# A nanobody against a putative repressor of catechol dioxygenase

The target is a putative transcriptional repressor of catechol dioxygenase from the Terrabacteria group, and the sequence may be just one domain of it. The binder is a nanobody.

Target sequence: MAATDPTPTRSSLLYELLGKRWTALIIRQLVDGPKRFRELLIAMPNINDKVLAQRLKELQQHQILTRQVFAEVPVRVEYSLTERGEDLKPVIAAIDAWNARWDPDGA

Starting nanobody: QVQLQESGGGLVQPGGSLRLSCAASGSIFTNNTMGWYRQAPGKQREPVAISAYGDYLYYAEPVKGRFTISRDNAQNKVYLQMNSLKPEDTAVYYCWLRQPNPPPGSWGQGTQVTVSS

This is the structural model for those sequences.
Amino acid sequence: MAATDPTPTRSSLLYELLGKRWTALIIRQLVDGPKRFRELLIAMPNINDKVLAQRLKELQQHQILTRQVFAEVPVRVEYSLTERGEDLKPVIAAIDAWNARWDPDGA
Amino acid sequence: QVQLQESGGGLVQPGGSLRLSCAASGSIFTNNTMGWYRQAPGKQREPVAISAYGDYLYYAEPVKGRFTISRDNAQNKVYLQMNSLKPEDTAVYYCWLRQPNPPPGSWGQGTQVTVSS
């Protein structure tokens, strides 16, 4: 086979993830520590549980966050940022700074 | 709920200095954004200086080199050091804080800064 053609430029991982609604907000909720599913749901009242679950699964698949299960009664499940996810904190901060400047009354 | 209390405003001559302080109380997350806005008579409120998580800073162009925002995260305070004040800096200055939960952000009551000879 001839050398493979250059792979068509796909959006970088981060552009792809942040292009989906809710992704940045989920990451933002986790910058100050682990959260349970219900805590995330309450913090983002316009998201529904199925979309939240879908976004969390996607972020897990890309190793941005991890899901940890604690053996308690009832079982406690928490989501937290991985090392890769922690490296997104400066990106979240830049988004917050832009919103502060241009949309201070926004959610 | 977060409450914000400004202090340090007043009347100053052109070329003078003032230091504004803002204390935040309530449920405060470490990854917040704090800042100062101002509103002159007949104008819309505008951003002056913003300090976001991760040491990100913004200064409005008219205040660059003259104003400095700083934070005391242990006491949840933000400051605005205003040097070389000009009459066009006359405005009500508002403290502002936003954090991931709850949105939207919180505003202080404002403190008057008047620069007049």

The site on the target includes a helix running from Lys89 to Arg101, the tail that follows it, and a neighbouring helical patch around Arg28, Gln29 and Val31. Residues are numbered sequentially along each chain, not by an antibody scheme. All structures and binding effects here are computed, and none has been measured. Each variant is made from the working design, the best so far, and compared with it.

## CDR1 and CDR3 around the helix

What happens if the nanobody takes Thr33His/Trp96Phe/Pro100Trp? Its Thr33 grazes the target's Asp96 and Ala100. Its Trp96 rests on target Ala100 and Pro104 and hydrogen-bonds to the latter's backbone, while its Pro100 lies against target Arg28 and makes a backbone hydrogen bond to Gln29. The variant is predicted to bind worse and is dropped. It has no reliable pose. Phenylalanine lacks tryptophan's hydrogen-bond donor, and the other two mutations add bulk, but their effects cannot be separated.

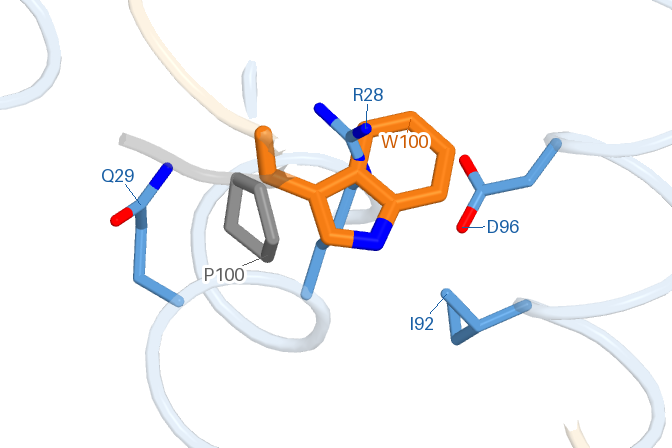
Pro100Trp, overlaid on the earlier pose near Arg28, Gln29, Ile92 and Asp96, with the old side chain gray, the new one orange and target residues blue. The close-ups each come from a single predicted structure, whose polar contacts are dashed; the discussion ignores those that don't recur across predictions.

## CDR2 along the helix

The nanobody's Tyr56 lies against target Ala93, so how does the smaller, polar side chain of Tyr56Asn fare? Predicted affinity falls, and the tyrosine stays. The model cannot place this variant with confidence. In this setting, a short amide probably covers the alanine surface less well than a ring.

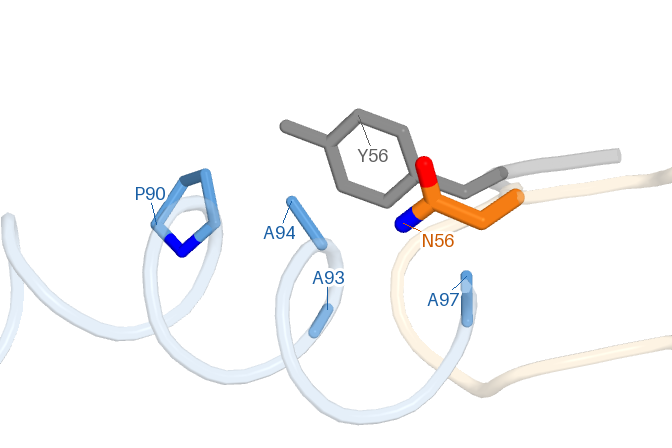
Tyr56Asn beside target Pro90, Ala93, Ala94 and Ala97.

Does one carbon matter? Ile50Val shortens a nanobody residue that touches target Ala100 and Arg101. It comes out behind in the prediction and is set aside. No dependable pose emerges, but alanine offers so little side chain that the binder may need isoleucine's full reach to meet it.

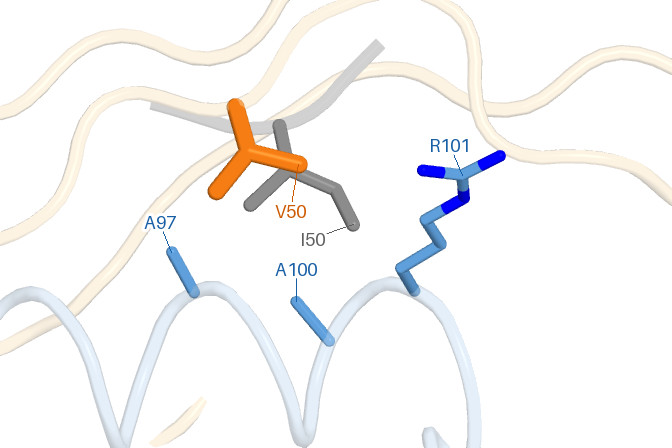
Ile50Val with target Ala97, Ala100 and Arg101.

And what about one oxygen? Tyr53Phe removes the hydroxyl from a nanobody ring that contacts target Ala93. This variant is predicted to bind far better and becomes the working design. Phe53 now nestles among target Val31, Lys89, Ile92 and Ala93. These offer a largely nonpolar surface, if we include the carbon stem of the lysine. Burying a hydroxyl without a partner is costly, so removing it likely lets the ring settle in.

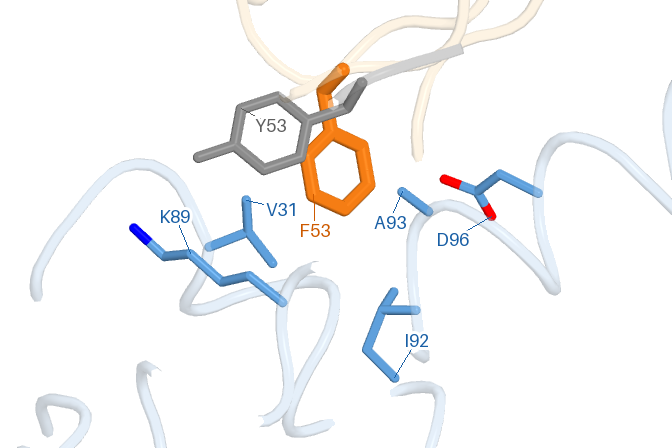
Tyr53Phe among target Val31, Lys89, Ile92, Ala93 and Asp96.

Could position 50 take a polar side chain, as in Ile50Gln? In the working design, the nanobody's Ile50 spans target Ala97, Ala100 and Arg101. Predicted affinity falls sharply, so isoleucine is kept. The pose is uncertain, but alanine methyl groups cannot repay an amide for the water it gives up, which may explain the loss.

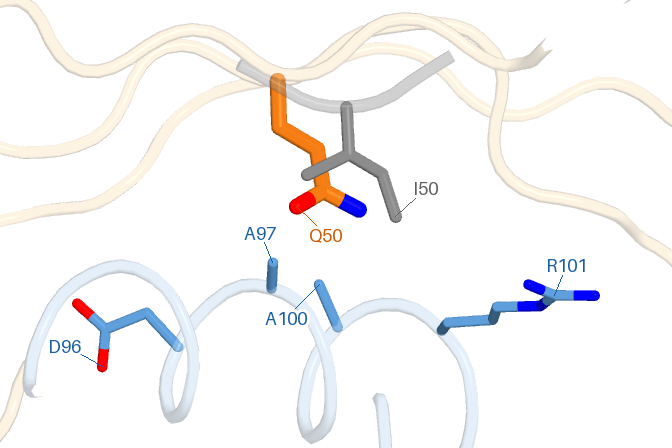
Ile50Gln near target Asp96, Ala97, Ala100 and Arg101.

## The CDR3 prolines and the base of CDR2

The nanobody has a Pro104 of its own, which just brushes Asp105 and Gly106 in the target's tail. What does Pro104Leu do? The prediction is essentially unchanged, and the mutation is not adopted. Leucine finds no lasting contact with the target, suggesting that this position contributes little.

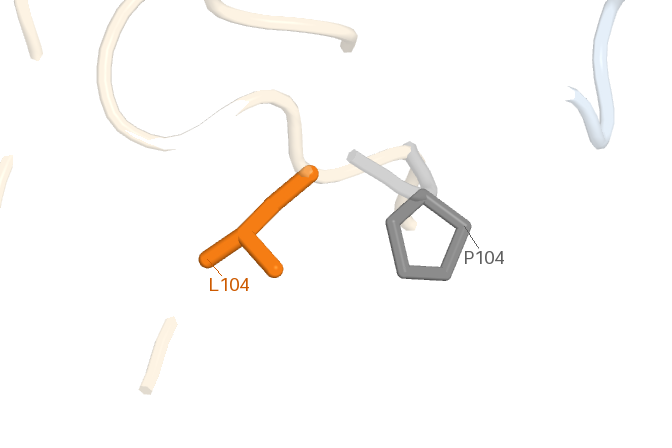
Pro104Leu, with the old binder overlaid on the new pose and no target residue near enough to draw.

Would a large ring suit the spot where the nanobody's Ile50 meets target Ala97, Ala100 and Arg101? Ile50Trp is predicted to bind much worse and is discarded. There is no trustworthy pose to inspect, though crowding against the helix is plausible. Together with the valine and glutamine results, this suggests that position 50 needs both nonpolar character and a close match in size.

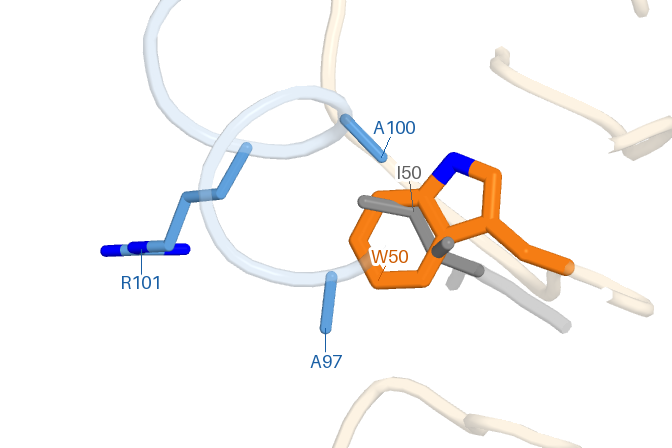
Ile50Trp with target Ala97, Ala100 and Arg101.

What of Pro103Arg, at a nanobody position that by now has no persistent contact with the target? Predicted affinity rises, and this becomes the working design. Arg103 itself only skims target Gly106 and Ala107, but contacts change elsewhere. The nanobody's Asn31 gains hydrogen bonds to target Arg28 and Val31 while leaving Asp32, and its Thr33 gains one to target Asp96. Its Arg98 gives up hydrogen bonds to the backbone of target Asp103 and Gly106. The benefit may be indirect, with the loss of a rigid proline letting the loops reseat.

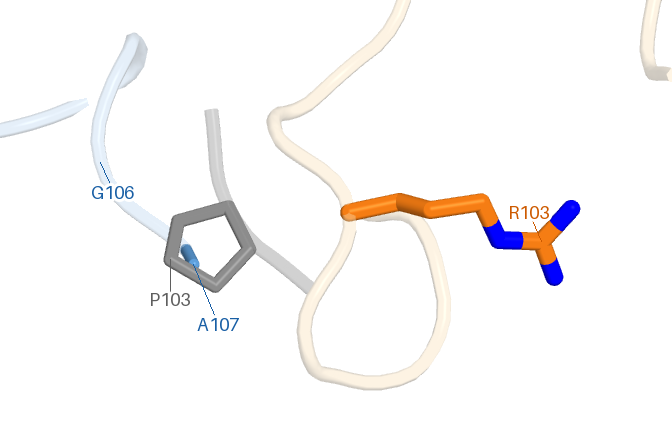
Pro103Arg beside target Gly106 and Ala107.

## The CDR2 aromatics and neighbouring CDR1

How does Phe53Asp/Tyr56Phe/Asn101Leu fare? The nanobody's Phe53 now touches target Arg28, Val31, Lys89, Ile92, Ala93 and Asp96, and its Tyr56 covers Ala93, Ala94 and Ala97. Over in CDR3, its Asn101 hydrogen-bonds to target Gln29 and touches Ala43. The variant comes out far behind in the prediction and is dropped, with no well-defined pose. A carboxylate in a mostly nonpolar pocket near target Asp96 is a reasonable suspect, but the other mutations could share the blame.

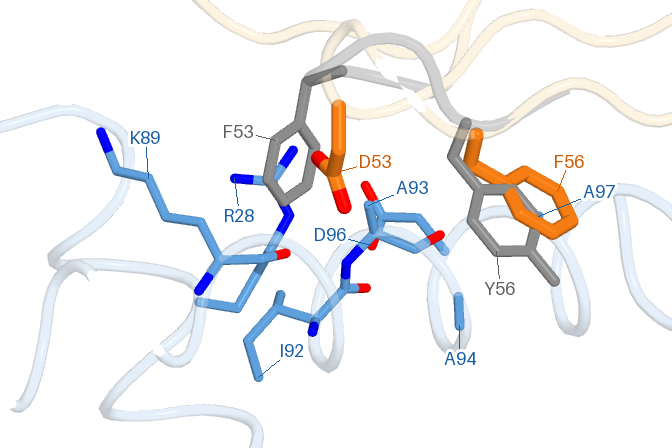
Phe53Asp/Tyr56Phe, overlaid on the earlier pose near target Arg28, Lys89, Ile92, Ala93, Ala94, Asp96 and Ala97.

Can a small nonpolar side chain stand in for the nanobody's Tyr56 over target Ala93, Ala94 and Ala97? Tyr56Val alone is predicted to bind far worse, and the working design stands. Val56 holds no stable contact, and the pose shifts. The nanobody's Asn31 loses its hold on target Val31, and its Thr33 loses the bond to target Asp96. New contacts appear, from nanobody Thr30 to target Asp32, Leu57 to target Ala97, and Arg98 to the backbone of target Asp103. With its neighbours as they are, the ring seems to steady CDR2 on the helix.

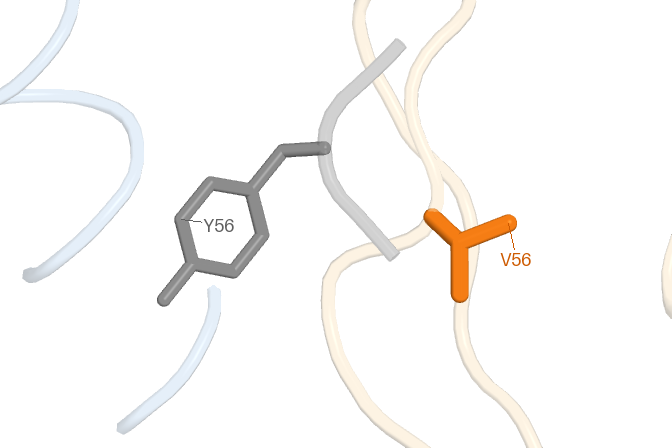
Tyr56Val, with the old binder overlaid on the new pose and no target residue within drawing range.

What if the nanobody takes Thr33Leu/Phe53Leu/Tyr56Ser? Its Thr33 hydrogen-bonds to target Asp96, its Phe53 fills the pocket by Val31 and Ile92, and its Tyr56 lies over the helix alanines. Predicted affinity falls steeply, and none of these is kept. The variant cannot be placed reliably. It gives up a hydroxyl partner for the aspartate and both rings at once, so no single cause can be assigned.

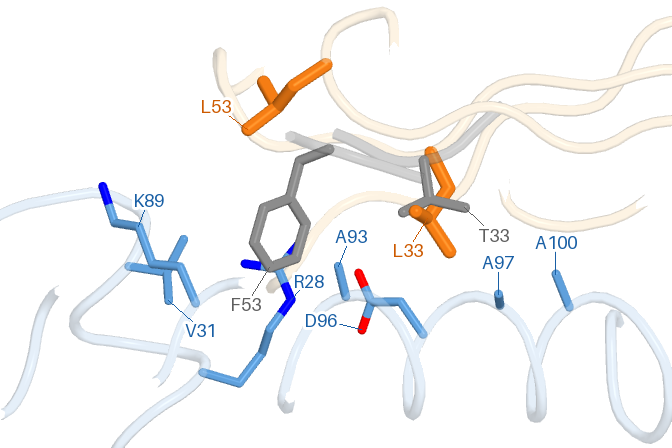
Phe53Leu/Thr33Leu, overlaid on the earlier pose near target Arg28, Val31, Lys89, Ala93, Asp96, Ala97 and Ala100.

Asn31Asp keeps the shape of a nanobody side chain but adds a charge; does that matter? Asn31 bonds through its own backbone to target Arg28, and both touches Val31 and hydrogen-bonds to its backbone. The variant is predicted to bind worse, so asparagine remains. Asp31 loses those contacts and sits against target Asp32, and the nanobody's Asn101 also loses its bond to target Gln29. Aspartate cannot donate a side-chain hydrogen bond to a backbone carbonyl, and the neighbouring negative charge probably adds to the cost.

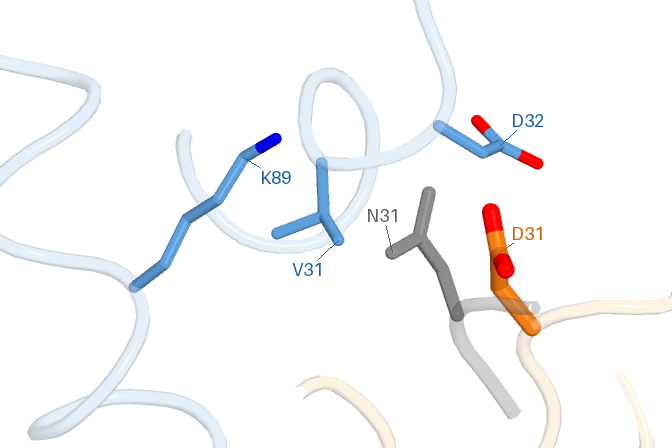
Asn31Asp with target Val31, Asp32 and Lys89.

The nanobody's Phe53 touches an acid, target Asp96, as well as Arg28, Val31, Lys89, Ile92 and Ala93. How would Phe53Lys do there? It comes out far behind in the prediction and is not retained. The nanobody adopts a different pose, in which Lys53 only grazes target Arg38. A mostly nonpolar pocket flanked by arginine and lysine is probably a poor home for another positive charge.

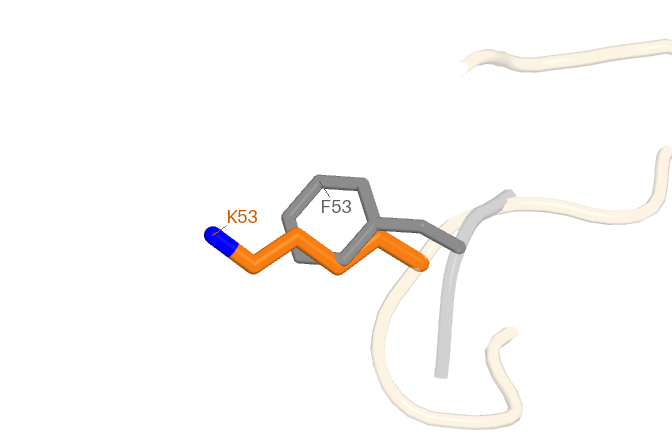
Phe53Lys, with the old binder overlaid on the new pose and no target residue close enough to show.

Is it enough for position 33 to keep a hydroxyl? Thr33Tyr replaces the nanobody threonine that sits against target Asp96 and hydrogen-bonds to it. Predicted affinity falls a long way, and threonine stays. No convincing pose is found. Tyrosine holds its hydroxyl much farther out, and its ring likely has no room against the helix. The earlier histidine and leucine variants fit this reading, though both carried other mutations.

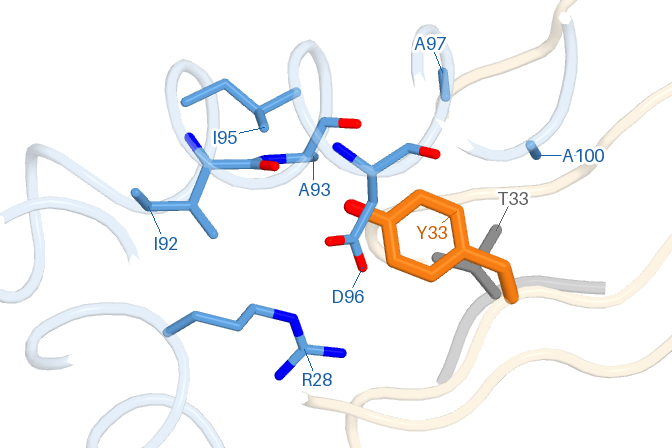
Thr33Tyr, overlaid on the earlier pose near target Arg28, Ile92, Ala93, Ile95, Asp96, Ala97 and Ala100.

## The CDR2 turn and its flanks

What does Ala52Trp do where the nanobody's Ala52 meets target Ala93? It is predicted to bind far worse and is left behind. The pose is unresolved, but two alanines in contact imply closely spaced backbones, which an indole ring would probably force apart.

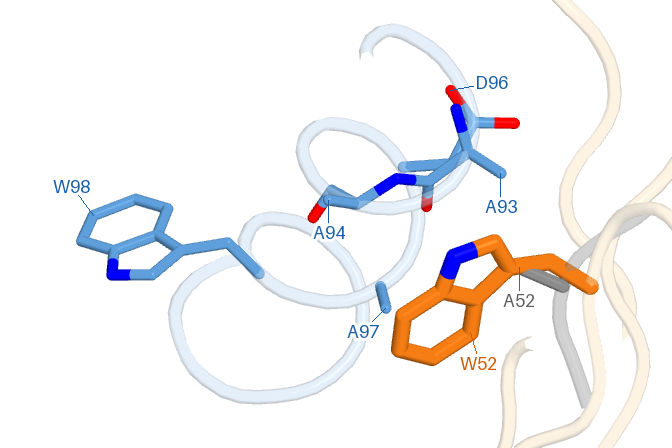
Ala52Trp, overlaid on the earlier pose near target Ala93, Ala94, Asp96, Ala97 and Trp98.

How about Gly54Ala/Tyr56Val/Tyr58Trp? The nanobody's Gly54 has no regular contact, its Tyr56 covers target Ala93, Ala94 and Ala97, and its Tyr58 leans on target Arg101. The variant comes out ahead in the prediction and becomes the working design. Ala54 now reaches target Lys89 and Pro90, Val56 touches Ala93, and Trp58 keeps the contact with Arg101. Tyr56Val alone was strongly unfavourable in this same background, so one or both of its companions must change the balance. The added methyl and the broader ring may supply the support that tyrosine gave, though neither is tested separately.

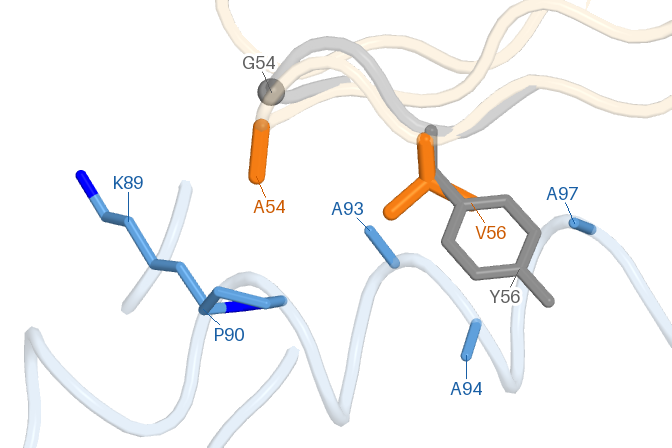
Tyr56Val/Gly54Ala with target Lys89, Pro90, Ala93, Ala94 and Ala97.

## What the target asks of a binder

The best design overall carries Tyr53Phe/Gly54Ala/Tyr56Val/Tyr58Trp/Pro103Arg. It is predicted to bind far better than the starting nanobody, and its modelled interface is of moderate confidence.

Final nanobody: QVQLQESGGGLVQPGGSLRLSCAASGSIFTNNTMGWYRQAPGKQREPVAISAFADVLWYAEPVKGRFTISRDNAQNKVYLQMNSLKPEDTAVYYCWLRQPNPRPGSWGQGTQVTVSS

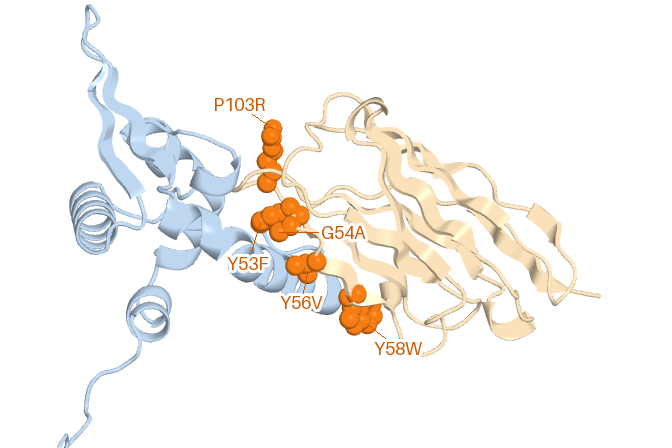
The whole final complex, with the target pale blue, the binder pale orange and side chains that differ from the start as orange spheres.

The predictions favor close, nonpolar packing along the target's alanine-rich helix. On the nanobody, that means phenylalanine at 53 in the pocket by target Val31 and Ile92, isoleucine at 50 over Ala97 and Ala100, and a small residue at 52 against Ala93. Position 56 does well with tyrosine, and with valine only when Ala54 and Trp58 accompany it.

Around this core, the models favor compact hydrogen-bonding residues: nanobody Asn31 for the backbone of target Val31, and Thr33 for target Asp96. Nanobody Arg103 seems to help indirectly. In the final model, the nanobody's Arg98 forms a salt bridge with target Asp96 despite lying near Arg28, its Asn101 bonds to Gln29, and its Tyr37, Trp96 and Trp107 gather around target Pro104. None of these supporting residues is varied alone.

What the predictions disfavor on the nanobody is a hydroxyl or positive charge at 53, a negative charge at 31, large rings at 33, 50 or 52, a shorter or polar side chain at 50, and shrinking 56 without support from its neighbours.